Nanobody replacements against a Chloroflexota response regulatory domain

Target, a response regulatory domain-containing protein from Chloroflexota, possibly one domain of it: MDKVILIVEDDTGLWSMYRHVLRDCTYPLLFARSGDEALTALETKQPVLIFLDIRLPIVSGEDILEKIHQEPRLISTPVVVTTSMREDDIHIPGSYYLRKPIRPETIRDYAERLLHINA

Starting nanobody (VHH): QVQLVESGGGLVQAGGSLRLSCAASGNIFNILSMGWYRQTPGSQRELVATILLFYVEAAGNTNYVDSVKGRFTISGDNAKNTVYLQMSSLKPEDTAVYYCNLKRFNLDGNRDYDYWGQGTQVTVSS

The two are predicted to dock like this:
Amino acid sequence: MDKVILIVEDDTGLWSMYRHVLRDCTYPLLFARSGDEALTALETKQPVLIFLDIRLPIVSGEDILEKIHQEPRLISTPVVVTTSMREDDIHIPGSYYLRKPIRPETIRDYAERLLHINA
Amino acid sequence: QVQLVESGGGLVQAGGSLRLSCAASGNIFNILSMGWYRQTPGSQRELVATILLFYVEAAGNTNYVDSVKGRFTISGDNAKNTVYLQMSSLKPEDTAVYYCNLKRFNLDGNRDYDYWGQGTQVTVSS
Repeated sequence: MDKVILIVEDDTGLWSMYRHVLRDCTYPLLFARSGDEALTALETKQPVLIFLDIRLPIVSGEDILEKIHQEPRLISTPVVVTTSMREDDIHIPGSYYLRKPIRPETIRDYAERLLHINA
Repeated sequence: QVQLVESGGGLVQAGGSLRLSCAASGNIFNILSMGWYRQTPGSQRELVATILLFYVEAAGNTNYVDSVKGRFTISGDNAKNTVYLQMSSLKPEDTAVYYCNLKRFNLDGNRDYDYWGQGTQVTVSS
């Protein structure tokens, strides 16, 4: 399966920001606008990193997280969920969270940390 | 609140083996690394081994102090937020209190936090 960075974000205005800040990554970017598109991407590609907006049309981000956690080939893929939650309210072990509103430098920092950008 | 619970320390004869484990619990997210440090009386705490827990790489990113290379192996279980240190060919010089460490970063990705266990004694007799 082809390796990608999967970005699940229904606001297509944000896609250019992701393309810009991740332009030096060795993995191609794949965008999904909805939960349905995200599920199709998870079935056909091997994401090495996933950015996930929990508030998606059609299929919820929580359902996508459950699908990922149940799939052996995906369970080790880091998933970054955008959130408004307070740190004390985050109880899902091994998960990665990023504070809203999304800033370009934060996306770059998370990718560098989680991919260990292939030095 | 993050808690780290070490286990597996004890008394062993030189040449023997021990396996340390450290389980992390509490409000855990954005884990960058886990690892082991050790300290003898009168000395500063020194790095023994660390592991960068990235889901992407099968080999992981490990680092060891030179004095333990080839004898100690660090491994992790991301599903349990647990790290292990397999110690083999133990020497009296390995006698120390071993501390588990967990590093994570904040929701903005611009600040790191360190957490430490209470320590477990390893004593290697000649």

The site spans the target's strand residues Tyr96, Tyr97 and Arg99 and helix residues Glu87, Tyr110 and Arg113, mixing aromatic surfaces with charges. All three binder loops, CDR1, CDR2 and CDR3, contact the target. Numbering is sequential along each chain and follows no antibody scheme.

All structures and binding outcomes here are computer predictions, not measurements. Each design modifies, and is ranked against, the best so far, called the reference. Replacements are always in the binder.

1. How does p.Leu53Asn/p.Leu107Pro, in CDR2 and CDR3, compare with the starting nanobody?

Prediction: It ranks lower, and the model cannot place it reliably. In the reference, binder Leu53 only grazes target Tyr96, whereas binder Leu107 lies against target Glu87, Ile90, Tyr97 and Arg99 and shares a backbone hydrogen bond with that arginine. Proline lacks both an amide hydrogen and leucine's reach, so it may disrupt this arrangement.

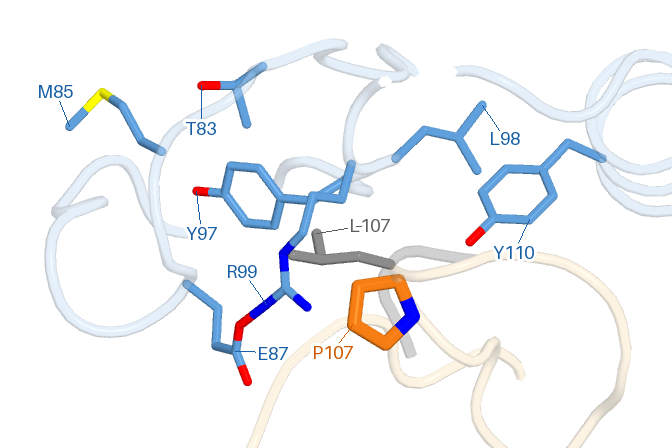
The p.Leu107Pro replacement, old side chain gray and new orange, with target residues including Glu87, Tyr97 and Arg99 in blue. The close-ups each come from a single predicted structure, whose polar contacts are dashed; a bond that most other predictions lack is treated as absent in the text.

2. What does p.Phe29Leu/p.Leu53Asn/p.Asp108Glu, one replacement per loop, do?

Prediction: This design ranks higher and becomes the reference. Binder Leu29 keeps phenylalanine's contacts with target Glu87, Ile90 and Tyr97, and binder Glu108 preserves the salt bridge to target Arg99. Binder Asn53 now meets target Leu114 and Ile117, hydrogen bonding to the Leu114 backbone as a leucine side chain cannot. That bond may help, but the pose also shifts: binder Tyr55 gains target Gly94 and Ser95, while binder Asn30 loses its backbone bond with that serine.

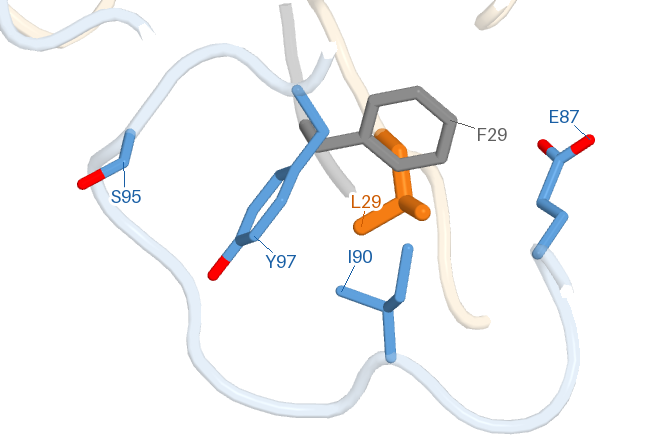
The p.Phe29Leu replacement beside target Glu87, Ile90, Ser95 and Tyr97.

3. Where does p.Ile31Val/p.Gly109Glu, in CDR1 and CDR3, rank?

Prediction: It ranks far lower, with no dependable pose. Binder Ile31 only brushes target Tyr96, as binder Gly109 does target Thr106 and Tyr110, so lost contacts explain little. Glutamate may crowd a spot where glycine fits.

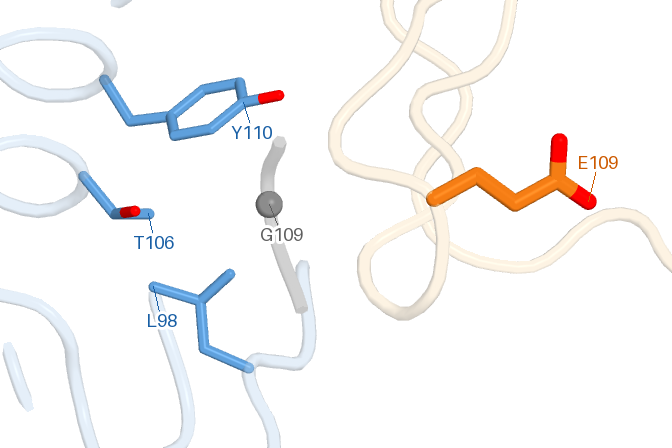
The p.Gly109Glu replacement, overlaid on the reference pose, near target Thr106 and Tyr110.

4. How does p.Ile31Asn/p.Tyr55Pro/p.Leu107Phe, spanning all three loops, fare?

Prediction: The combination ranks far lower, and its placement is uncertain. Proline removes the binder ring covering target Gly94, Ser95 and Tyr96. Phenylalanine may fit poorly in leucine's place beside target Tyr97, and asparagine makes a lightly touching position polar. Any of these could contribute.

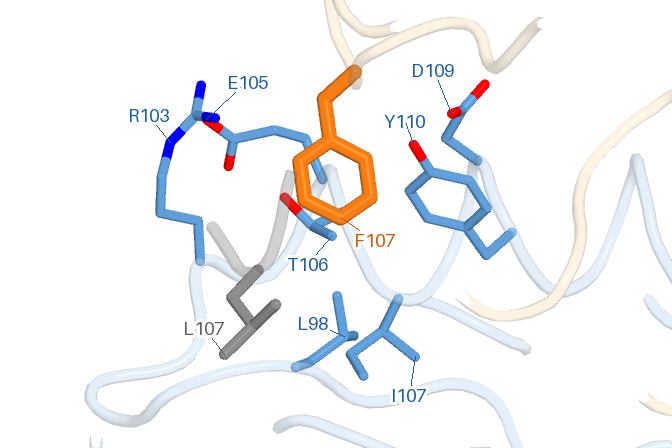
The p.Leu107Phe replacement, overlaid on the reference pose, near target Arg103, Thr106 and Tyr110.

5. What follows from p.Ala58Ser/p.Leu107Pro, in CDR2 and CDR3?

Prediction: The pair ranks far lower and yields no trustworthy complex. Binder Ala58 hardly reaches target Ser76 and Asn118, so the likelier cost in this setting is disturbing binder Leu107 and its backbone bond with target Arg99.

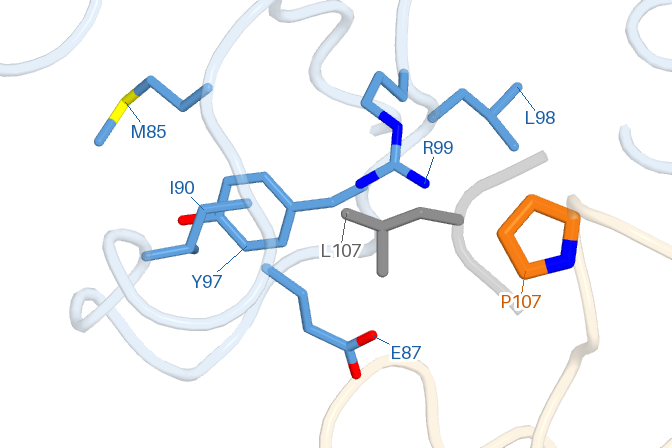
The p.Leu107Pro replacement, overlaid on the reference pose, near target Glu87, Tyr97 and Arg99.

6. How does p.Leu32Met/p.Asn106Tyr/p.Gly109Glu, in CDR1 and CDR3, compare?

Prediction: It ranks far lower, its pose unresolved. Binder Leu32 skims target Tyr96 and Arg113, binder Asn106 has no lasting partner, and binder Gly109 makes only faint contact. These contacts do not explain the drop, although the new glutamate is shared with design 3.

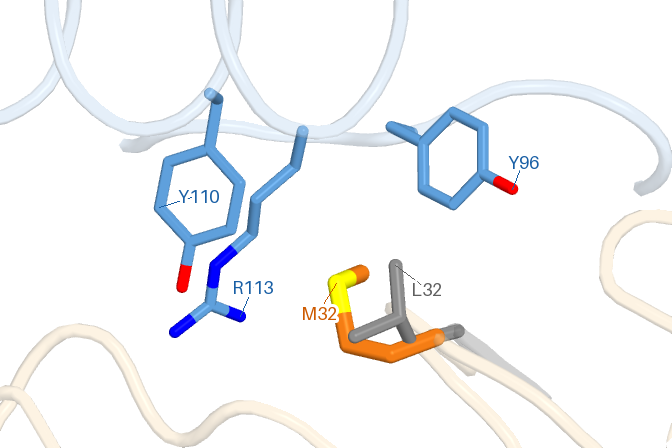
The p.Leu32Met replacement, overlaid on the reference pose, near target Tyr96, Tyr110 and Arg113.

7. What happens with p.Tyr55Leu/p.Phe105Met/p.Gly109Tyr, in CDR2 and CDR3?

Prediction: The design ranks far lower and cannot be positioned with confidence. Two binder rings disappear: Tyr55, which covers target Gly94 to Tyr96, and Phe105, which rests on target Tyr96 and Tyr110. Nonaromatic chains may match these surfaces less well, and tyrosine adds considerable bulk in place of glycine.

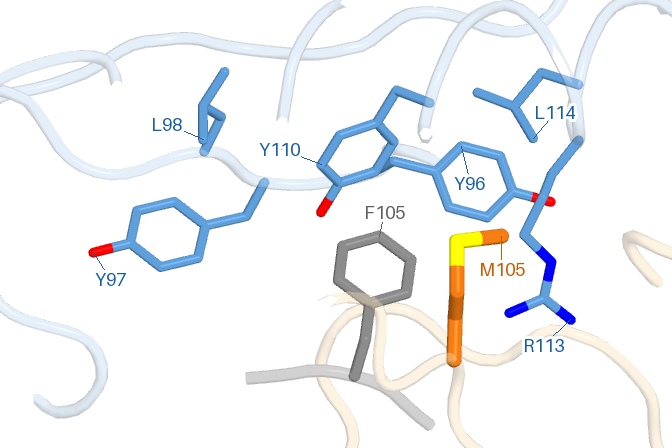
The p.Phe105Met replacement beside target Tyr96, Tyr110 and Arg113.

8. Where does p.Asn30Met/p.Ala58Tyr, in CDR1 and CDR2, land?

Prediction: Against the reference it ranks far lower, without a reliable pose. Binder Asn30 sits against target Tyr96 and Tyr97 and hydrogen bonds to the Tyr97 backbone. Methionine has no side-chain amide to offer that strand, a plausible cost, though enlarging the peripheral binder Ala58 may also matter.

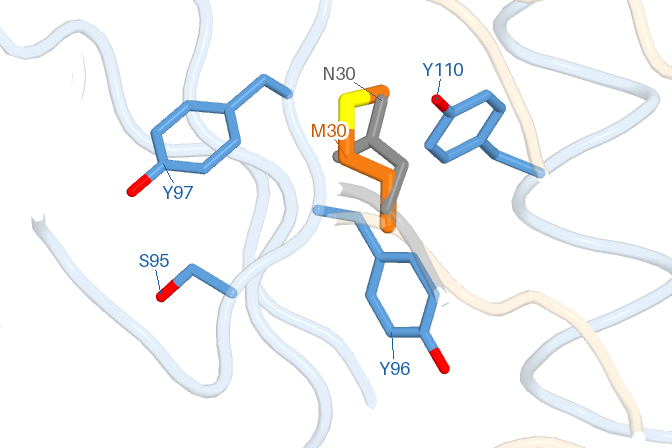
The p.Asn30Met replacement beside target Ser95, Tyr96, Tyr97 and Tyr110.

9. What is the effect of p.Asn30Tyr/p.Phe54Val/p.Tyr55Ser, in CDR1 and CDR2?

Prediction: This set ranks far lower, and no clear binding mode emerges. All three original residues engage target Tyr96, binder Phe54 through its backbone. Removing the amide at position 30 and the ring at 55 probably undermines the hold on this strand from both loops.

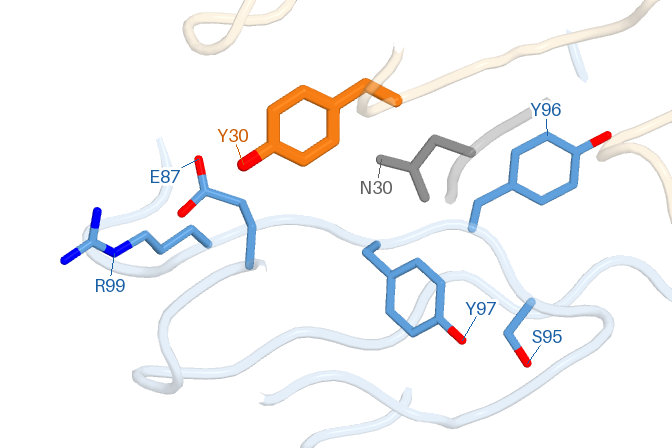
The p.Asn30Tyr replacement beside target Glu87, Tyr96 and Tyr97.

10. How does p.Val56Ala/p.Asn110Leu, in CDR2 and CDR3, fare?

Prediction: It ranks higher, and both replacements carry forward. Binder Ala56 keeps valine's contact with target Ser76 but gives up target Pro78. Binder Asn110 had grazed target Arg103, and its leucine successor has no steady partner. Elsewhere, binder Leu32 and Leu52 gain target Ile117 and binder Asn53 gains target Pro78, while binder Asn27 loses a hydrogen bond. The smaller alanine may let its neighbours settle closer, though neither replacement is tested alone.

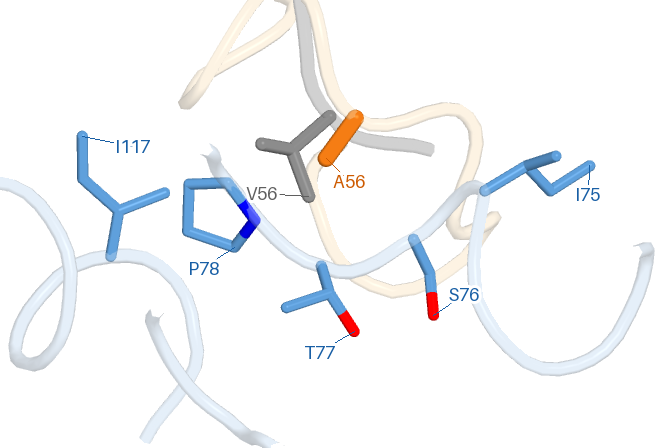
The p.Val56Ala replacement beside target Ser76, Pro78 and Ile117.

11. What does p.Tyr55Ile/p.Phe105Met/p.Leu110Glu, in CDR2 and CDR3, do?

Prediction: The result ranks far lower, with its geometry in doubt. Binder Leu110 has no stable contact to lose. Suspicion therefore falls on the two lost rings, one over target Gly94 to Tyr96 and the other against target Tyr96, Tyr110 and Arg113.

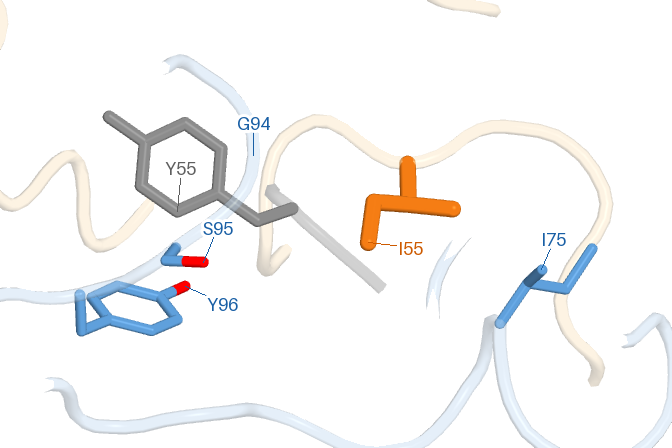
The p.Tyr55Ile replacement, overlaid on the reference pose, near target Gly94, Ser95 and Tyr96.

12. Where does p.Phe105Tyr/p.Tyr113Glu, both in CDR3, rank?

Prediction: It ranks far lower and lacks a credible pose. The hydroxyl added to binder Phe105 may be hard to accommodate among target Tyr96, Tyr110 and Arg113. Binder Tyr113 makes no consistent target contact, but glutamate there could alter the loop's shape.

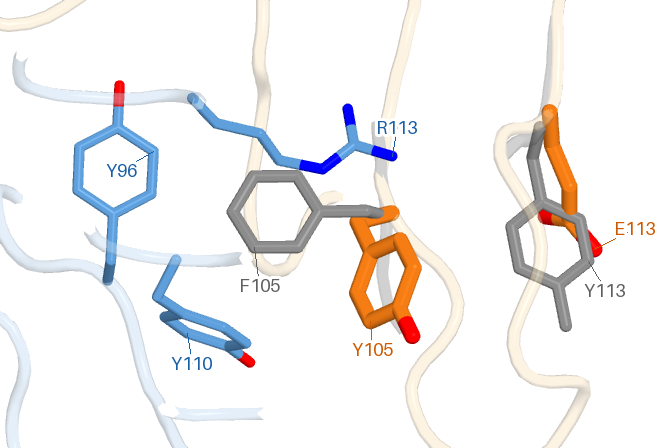
The p.Phe105Tyr/p.Tyr113Glu replacements, overlaid on the reference pose, with target Tyr96, Tyr110 and Arg113.

13. How does p.Tyr55Ser/p.Phe105Trp/p.Leu107Met, in CDR2 and CDR3, compare?

Prediction: This trio ranks far lower, and its contacts cannot be assigned. Serine cannot cover target Gly94 to Tyr96 as tyrosine does, tryptophan may be too large beside target Tyr110, and methionine changes the shape offered to target Tyr97. Their effects cannot be separated.

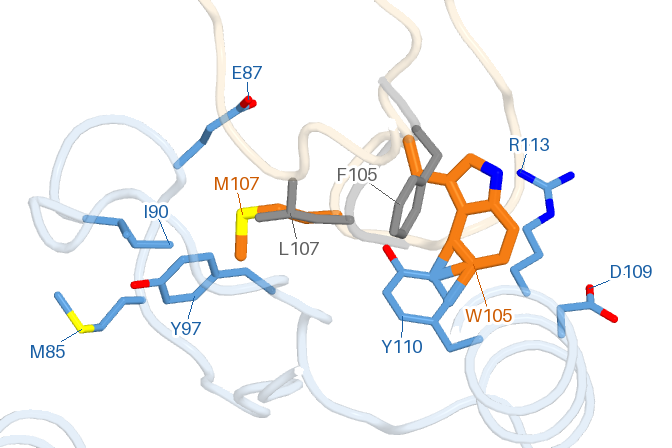
The p.Phe105Trp/p.Leu107Met replacements beside target Glu87, Tyr97, Tyr110 and Arg113.

14. What follows from p.Glu57Ile/p.Ala58Arg/p.Leu107Trp, in CDR2 and CDR3?

Prediction: The design ranks far lower, leaving its orientation uncertain. In the reference, binder Glu57 bonds backbone to backbone with target Ile75, binder Ala58 rests on target Ser76, and binder Leu107 meets target Glu87, Tyr97 and Arg99. Branching or extra bulk may disturb these close fits.

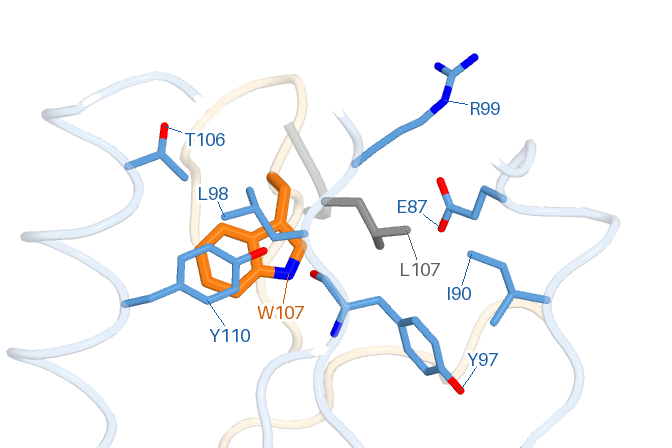
The p.Leu107Trp replacement, overlaid on the reference pose, near target Glu87, Tyr97 and Arg99.

15. What happens with p.Glu57Gly/p.Leu107Pro/p.Gly109Ala, in CDR2 and CDR3?

Prediction: It ranks higher, and all three replacements enter the reference. Binder Gly57 lets go of target Ile75, and binder Ala109 has no steady partner. Binder Pro107 leaves leucine's patch to lie on target Tyr110, its backbone hydrogen bonding to target Arg103. Binder Glu108 also gains a backbone bond to that arginine, and binder Phe105 reaches target Asp109. Proline's ring suits an aromatic face, yet the same replacement appears in designs 1 and 5, so its value probably depends on the surrounding sequence letting CDR3 rearrange.

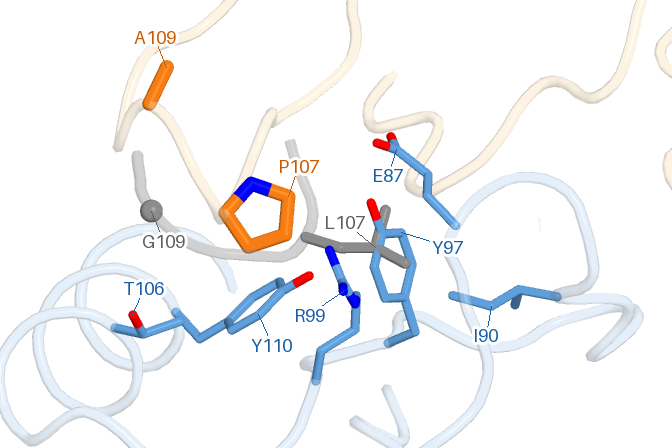
The p.Leu107Pro/p.Gly109Ala replacements beside target Tyr97, Arg99, Thr106 and Tyr110.

16. How does p.Tyr55Asn/p.Phe105Lys/p.Glu108Asp, in CDR2 and CDR3, fare?

Prediction: It ranks far lower, with no convincing placement. Both aromatic contacts are replaced, and lysine would bring a positive charge near target Arg113. Aspartate, being shorter, may also strain the salt bridge that binder Glu108 now makes with target Arg103.

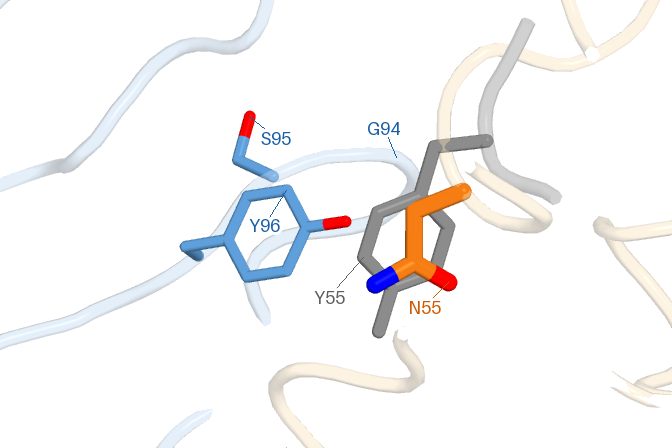
The p.Tyr55Asn replacement, overlaid on the reference pose, near target Gly94, Ser95 and Tyr96.

Design 15 is the best overall, ranking far higher than the start, with a confidently modelled interface. It carries p.Phe29Leu/p.Leu53Asn/p.Val56Ala/p.Glu57Gly/p.Leu107Pro/p.Asp108Glu/p.Gly109Ala/p.Asn110Leu.

Final sequence: QVQLVESGGGLVQAGGSLRLSCAASGNILNILSMGWYRQTPGSQRELVATILNFYAGAAGNTNYVDSVKGRFTISGDNAKNTVYLQMSSLKPEDTAVYYCNLKRFNPEALRDYDYWGQGTQVTVSS

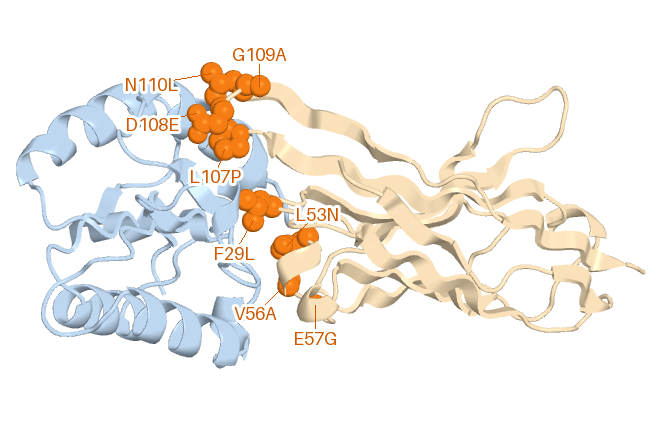
The whole final complex, target pale blue and binder pale orange, with side chains that differ from the start as orange spheres.

What does this target want from a binder? Because replacements always come in groups, preferences at single positions are inferences. Around target Gly94 to Tyr97, the predictions favor an amide at binder position 30 to bond with the strand's backbone, a tyrosine ring at 55 and a hydrophobic side chain at 29. Near target Ser76, Ile117 and Asn118, they favor a hydrogen-bonding asparagine at binder position 53 and a small residue at 56.

Along the target helix from Glu105 to Arg113, they favor nonpolar packing by binder Phe105, Pro107 and Leu110, the last of which reaches target Glu105, Thr106 and Asp109 in the final model. Complementary charges complete the interface: binder Arg104, Glu108 and Asp112 pair with target Glu87, Arg103 and Arg113, respectively.

The predictions argue against replacing binder Asn30, Ile31, Tyr55 or Phe105, against enlarging binder Ala58, and against large side chains at binder positions 107 and 109. Proline at 107 is favored only in the company it has in design 15.